# Side-chain swaps in a minibinder against a Bacillales thiol-disulfide oxidoreductase

Target sequence: MKIRNPMPPLEGEEVILNEHKFERQIEGRLVLIYFWSISCKQCEGSLVKLNELKQIFRSKLNILTVHMPRAEKDKAMDPIKDKIENLAIPFPVFVDSELKISDAFQNQIVPAFYLFDQEGLLRFYKVGLMSTKQLEQKISRII

Starting binder, 70 residues: QEQVFVLRAKSEEEALELIEQILAAYNDGKSSNTALSASDDPGNWEISEPIEIDLNDSGYYILELRIRKQ

Structure prediction before any mutation:
Amino acid sequence: MKIRNPMPPLEGEEVILNEHKFERQIEGRLVLIYFWSISCKQCEGSLVKLNELKQIFRSKLNILTVHMPRAEKDKAMDPIKDKIENLAIPFPVFVDSELKISDAFQNQIVPAFYLFDQEGLLRFYKVGLMSTKQLEQKISRII
Amino acid sequence: QEQVFVLRAKSEEEALELIEQILAAYNDGKSSNTALSASDDPGNWEISEPIEIDLNDSGYYILELRIRKQ
């Protein structure tokens, strides 16, 4: 993706874990899309810390997460569900086992962060472990 | 200071291109027009562990990239 590209549609056929946490009013809000995998140990650190970010921005920021498998074994649903429960993850998890969301984003890397502004346009795409402070600073410059 | 990435690619050539893009993002102290944003902590980031590229059952080349700031 390129800066200022519109957010790709999230496919409606994927399983969504924690669906009751999905804030479906996307328009007019900042949206952070976080890509992770069950087989990516470093990804867990950021997944837990995203809740801190949500507490800072609350209704101004919508956080959605996408599980992108790197191998067939990553598609098993129970390990993903267990991880979400054990870490008390408070975000929807789009289970992208067919890679439709990942391919629409052209995402090849985990951990990865995409921030879309209130108009639905990409403002940044970053990879690697980012701290809550780094993400907060990036988001605050856009709000 | 260490960063760890998991990459998927359709070829070994594409995997090497991704590695180069990541290193450029982390070592370039200036913004680029690529989709991948420059690091907020630029410096001398180098590959810190040997890279092993595995082909998965879906035909993707999978690798873990580790880089460390010097």

The site on the target, a thiol-disulfide oxidoreductase from Bacillales, centred on the Gln108–Pro111 loop. The binder's first strand made backbone hydrogen bonds with target Gln108 and Val110, while binder Phe5, Leu7 and Ile22 gathered around target Ile109. A binder loop ran along target Tyr125–Val127, and the binder's fourth strand reached target Arg70 and Leu99.

All structures, and all gains, losses and ties in binding, were computed rather than measured.

## Gln3Thr and Ile62Leu

With Gln3Thr and Ile62Leu, the binder's predicted hold was far looser than at the start. Binder Gln3 had rested against target Gly128 and Leu129, hydrogen-bonding to the latter's backbone, and binder Ile62 had touched target Arg70. Threonine may have been too short to keep that bond, but the variant could not be placed reliably, and neither swap was tested alone.

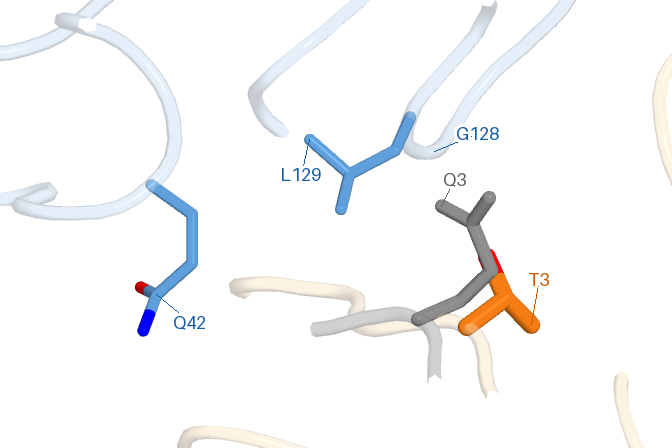
Gln3Thr near target Gln42, Gly128 and Leu129, with the old side chain gray, the new one orange and target residues blue. Here and below, any dashes link polar atoms that lie close in one sampled model; the discussion ignores those that don't recur across predictions.

## Val6Ile

Predicted binding by the Val6Ile variant surpassed that of the starting design. Like valine, isoleucine at this first-strand position lay against target Arg70 and Val110 and paired with the Val110 backbone. Its extra carbon may have filled the space better while keeping the β-branched shape that suits a strand. This became the best design so far, and Ile6 was carried forward.

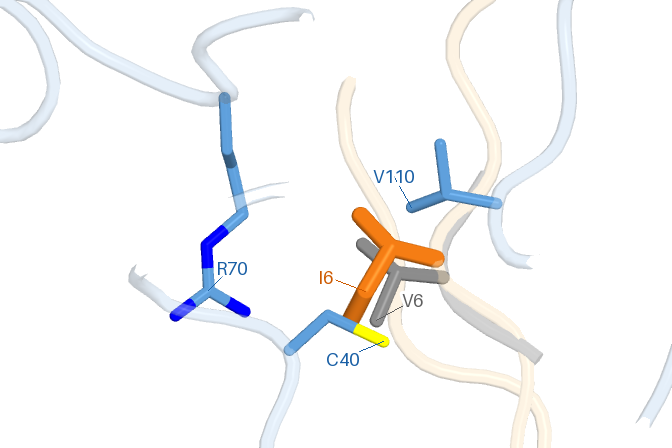
Val6Ile beside target Cys40, Arg70 and Val110.

## Ser39Val

Against the best design so far, Ser39Val likely tied on modelled binding. Either residue in this binder loop only grazed target Lys126. Some contacts elsewhere disappeared at no evident cost, including the salt bridge from binder Asp40 to that lysine. Ser39 was kept.

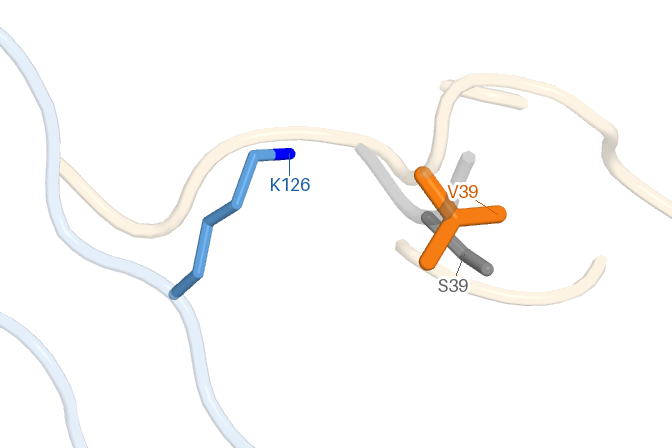
Ser39Val next to target Lys126.

## Leu7Val

The Leu7Val variant was predicted to bind less strongly. Valine still touched target Ile109 from the first strand, but its shorter side chain probably covered that hydrophobic residue less well. Binder Arg8 also lost a hydrogen bond to the backbone of target Ser102. Leu7 stayed.

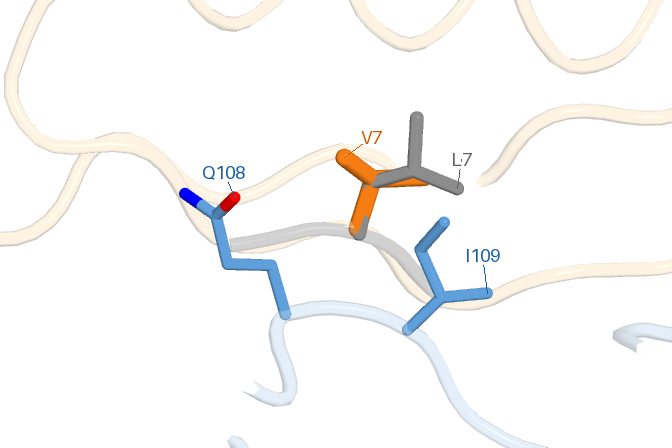
Leu7Val with target Gln108 and Ile109.

## Leu18His

The swap Leu18His made the computed hold far looser. Binder Leu18, in the first helix, had leaned on target Gln108. Histidine kept that contact and added a hydrogen bond, but binder Glu14 and the Arg8 backbone each lost one to the same glutamine. The new bond seemed to come at the expense of a better arrangement.

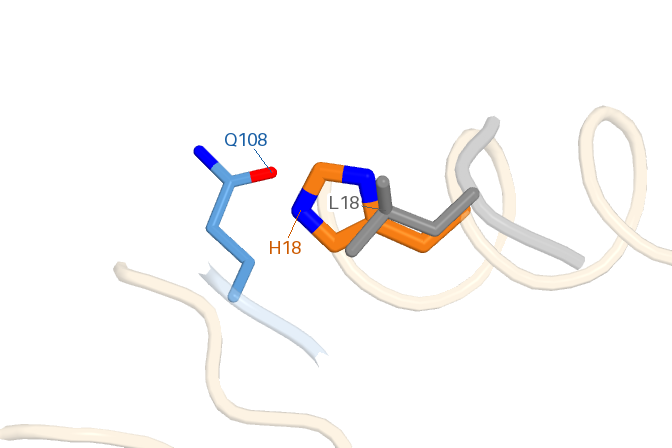
Leu18His beside target Gln108.

## Ala35Gln

Modelled binding by the Ala35Gln variant resembled that of the best design so far. In the binder loop, Ala35 had paired with the backbone of target Met1 and touched target Lys2, Ile3 and Tyr125. Glutamine instead lay against Met1 and Lys2 and bonded to the Ile3 backbone, apparently an even trade. Ala35 was retained.

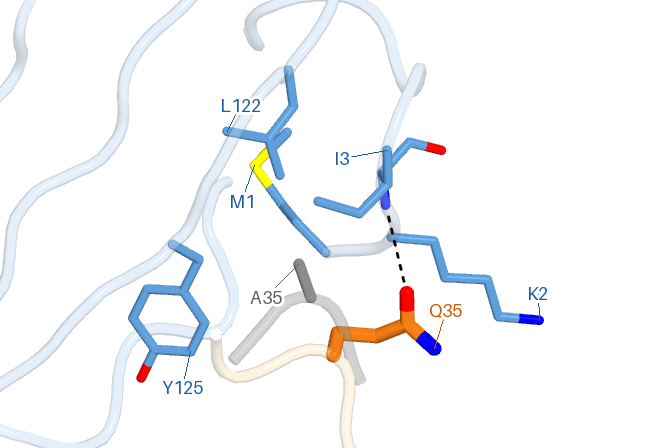
Ala35Gln among target Met1, Lys2, Ile3 and Tyr125.

## Gln3Phe and Glu14Leu

Against the best design so far, Gln3Phe with Glu14Leu lost heavily on predicted binding. Binder Phe3 touched target Leu129 without glutamine's hydrogen bond, and Leu14 in the helix had no lasting contact to replace glutamate's bond to target Gln108. The binder also shifted, separating its Ile22 from target Ile109. Both swaps removed polar groups that may have held it in register, so either could have been responsible.

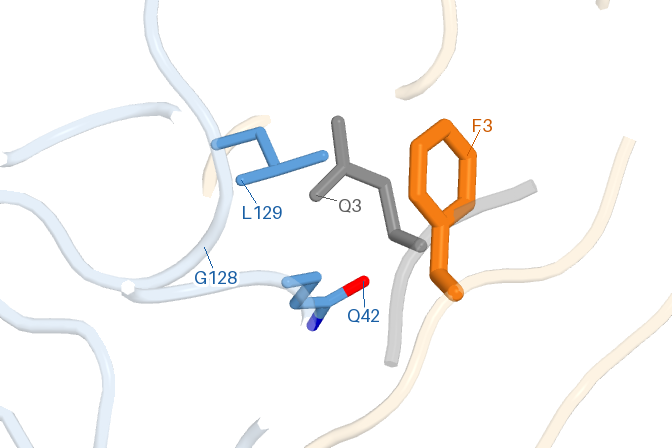
Gln3Phe near target Gln42, Gly128 and Leu129.

## Arg8His and Ile62Glu

The variant with Arg8His and Ile62Glu was expected to bind much less strongly. Binder Arg8, in the first strand, had formed a salt bridge with target Asp103 and bonded to the backbones of target Ser102 and Asn107. Histidine gave these up, lying against target Met68 and Arg70 and keeping its backbone bonds to target Gln108. A new salt bridge from binder Glu62 to target Arg70 did not rescue the pair.

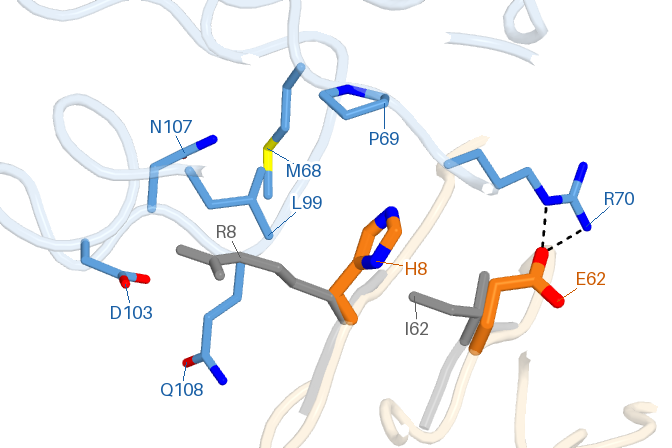
Arg8His and Ile62Glu with target Met68, Arg70, Asp103, Asn107 and Gln108.

## Ile6Glu

After Ile6Glu, the modelled hold was neither tighter nor looser. Glutamate preserved the backbone pairing with target Val110, touched target Cys40 and formed a salt bridge with target Arg70, which in turn lost contact with binder Ile62. The charge pair may only have offset that loss and the cost of taking a carboxylate out of water. Ile6 remained.

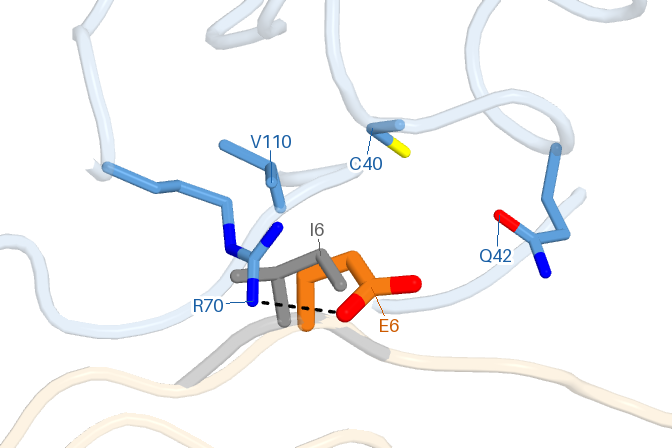
Ile6Glu among target Cys40, Gln42, Arg70 and Val110.

## Phe5Gln and Leu7Arg

Predicted binding with Phe5Gln and Leu7Arg trailed far behind that of the best design so far. Both original binder residues had covered target Ile109, and Phe5 had also reached target Val127 and Gly128. No dependable bound arrangement emerged, plausibly because a polar and a charged side chain suited this hydrophobic patch poorly.

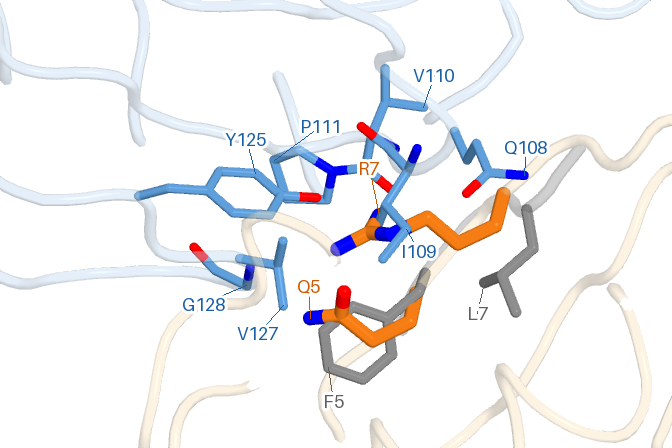
Phe5Gln and Leu7Arg laid onto the earlier design's pose, near target Ile109, Val127 and Gly128.

## Phe5His and Ser39Ala

Phe5His with Ser39Ala lost by a wide margin on computed binding, and the variant's placement was uncertain. Since binder Ser39 had only brushed target Lys126 and had tolerated valine, the more polar ring facing target Ile109 and Val127 was the likelier cause, though it was not isolated.

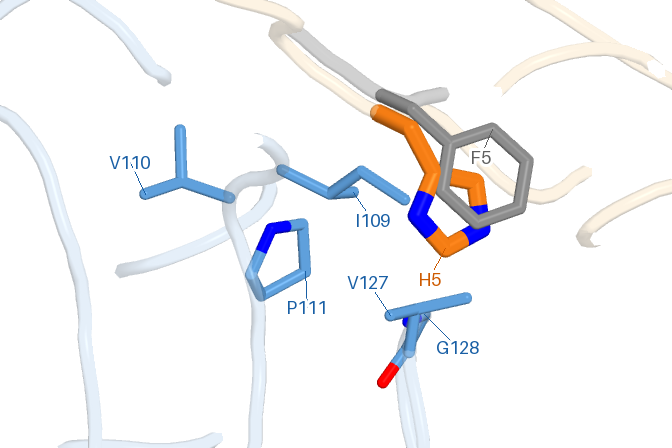
Phe5His superimposed on the earlier design's pose, near target Ile109, Pro111 and Val127.

## Leu18Asn

The Leu18Asn variant was predicted to bind far less strongly. Asparagine replaced leucine's packing against target Gln108 with a hydrogen bond. As with histidine, the backbone of binder Arg8 lost one of its bonds to Gln108, again suggesting that a new polar partner disturbed the existing network.

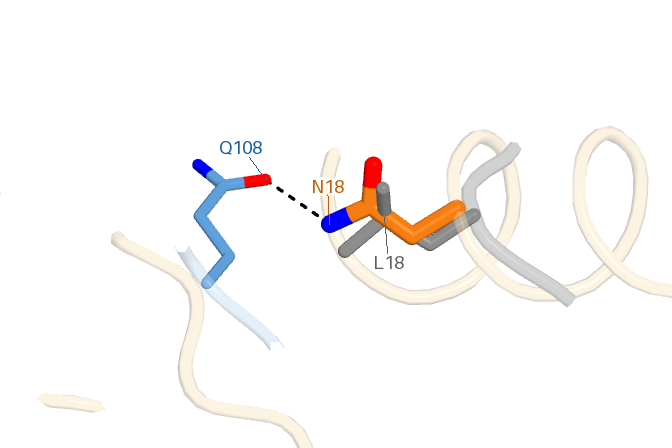
Leu18Asn beside target Gln108.

## Phe5Pro and Leu36Met

Together, Phe5Pro and Leu36Met left the predicted hold far looser. Proline, which lacks a backbone NH and fits strands poorly, only skimmed target Ile109–Pro111 in place of phenylalanine's close packing. In the binder loop, Met36 kept target Tyr125 and Val127 as neighbours but exchanged Lys126 for Ile109. The result fitted a need for the Phe5 ring, although methionine may have contributed.

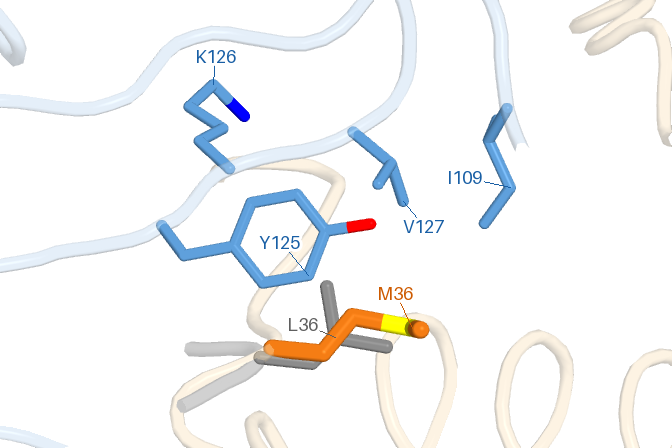
Leu36Met with target Ile109, Tyr125, Lys126 and Val127.

## Leu18Val

Computed binding by the Leu18Val variant was close to that of the best design so far. Valine touched target Ile109 instead of Gln108. A small aliphatic group apparently left the hydrogen bonds around Gln108 undisturbed, but it offered no clear gain, and Leu18 was kept.

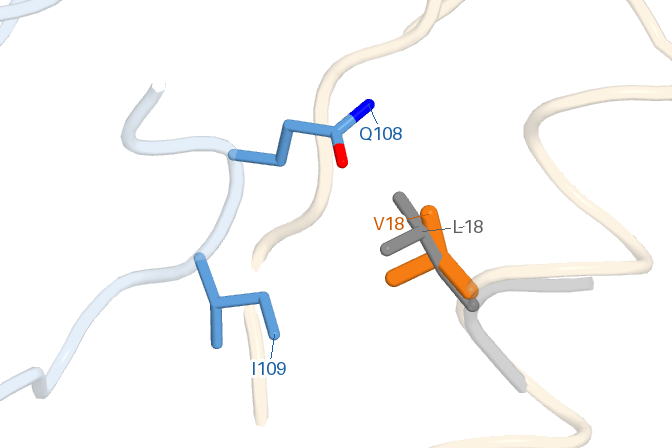
Leu18Val near target Gln108 and Ile109.

## Tyr60Pro

Against the best design so far, Tyr60Pro likely lost on modelled binding. From the fourth strand, binder Tyr60 had covered target Leu99 and hydrogen-bonded to target Asp103. Proline made no persistent contact and may also have distorted the sheet, since binder Asn56 lost its bond to the backbone of target Arg70.

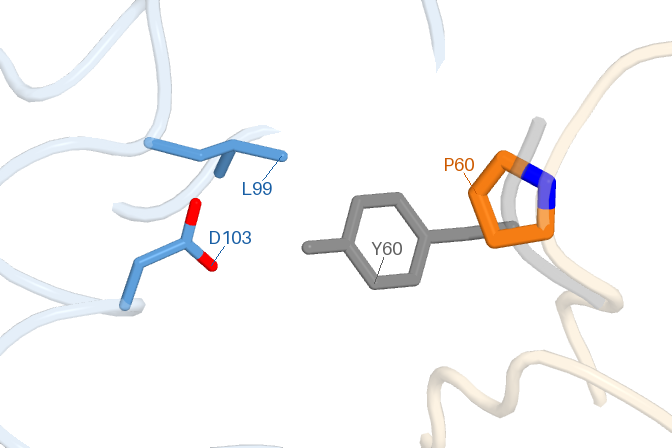
Tyr60Pro with target Leu99 and Asp103.

## Ala35Trp and Ser37Arg

The variant with Ala35Trp and Ser37Arg was expected to bind much less strongly. Binder Ala35 had sat against the target's N-terminus, while Ser37 had bonded to the backbone of target Tyr125 and touched target Lys126. The bulkier residues may have crowded this loop, with arginine also bringing positive charge near the lysine, but there was no trustworthy pose to confirm it.

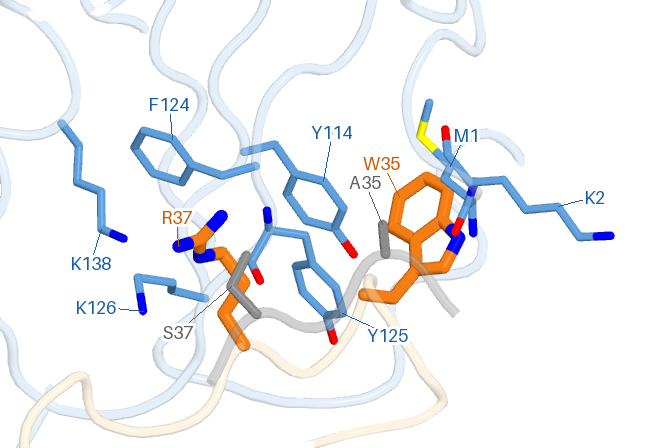
Ala35Trp and Ser37Arg laid onto the earlier design's pose, near target Met1, Lys2, Tyr125 and Lys126.

## Leu18Phe

With Leu18Phe, the computed hold was far looser. Phenylalanine still lay against target Gln108, but binder Glu14 and the Arg8 backbone each lost a hydrogen bond to it. Bulk alone therefore seemed able to upset this network, much as polarity had.

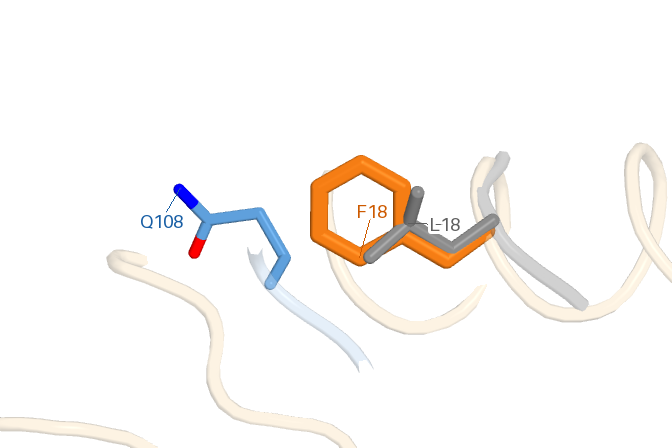
Leu18Phe beside target Gln108.

## Arg8Trp and Ile62Val

Predicted binding with Arg8Trp and Ile62Val surpassed that of the best design so far. Binder Trp8 gave up the salt bridge to target Asp103 but spread across target Met68, Pro69, Arg70 and Val110. It hydrogen-bonded to the Pro69 backbone and kept its own backbone bonds to target Gln108. Binder Val62 still touched target Arg70, and binder Ile6 gained contact with target Ser39.

The broad indole plausibly filled a surface that histidine could not, and the smaller valine may have made room for it. Their contributions were not separated, and both swaps were kept.

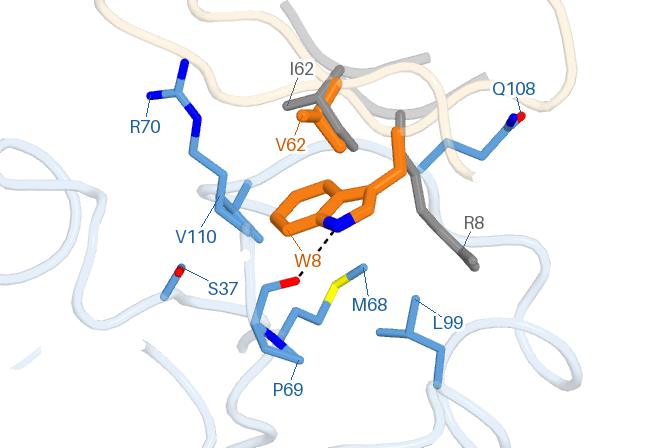
Arg8Trp and Ile62Val among target Met68, Pro69, Arg70, Gln108 and Val110.

## The final design

The best design overall carried Val6Ile, Arg8Trp and Ile62Val. Its interface was modelled with confidence, and its predicted binding was far better than that of the start.

Final sequence: QEQVFILWAKSEEEALELIEQILAAYNDGKSSNTALSASDDPGNWEISEPIEIDLNDSGYYVLELRIRKQ

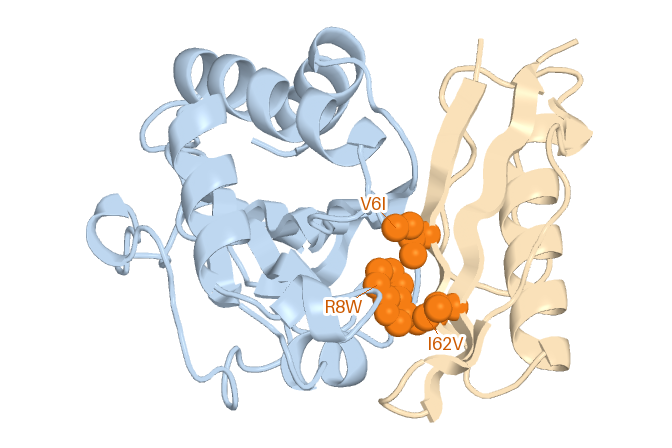
The final complex, with the target pale blue, the binder pale orange and the side chains changed from the start as orange spheres.

## What this target wants from a binder

The predictions favored a binder strand paired with the backbone of target Gln108 and Val110, with hydrophobic Phe5 and Leu7 covering target Ile109. At binder position 6, isoleucine did better than valine, and glutamate, paired with target Arg70, did about as well as isoleucine. Tryptophan at binder position 8, facing target Met68–Arg70, was favored in combination with valine at 62.

Around that strand, the predictions favored an aliphatic leucine or valine at binder position 18 and disfavored polar or aromatic residues there, which cost existing hydrogen bonds to target Gln108. They also disfavored shortening binder Leu7 or replacing Tyr60 with proline. Paired swaps suggested, less firmly, keeping the binder's Phe5 ring, its hydrogen-bonding Gln3 and Glu14, and small residues at loop positions 35 and 37. An added hydrogen bond or salt bridge did not by itself promise better predicted binding when established contacts were lost along with it.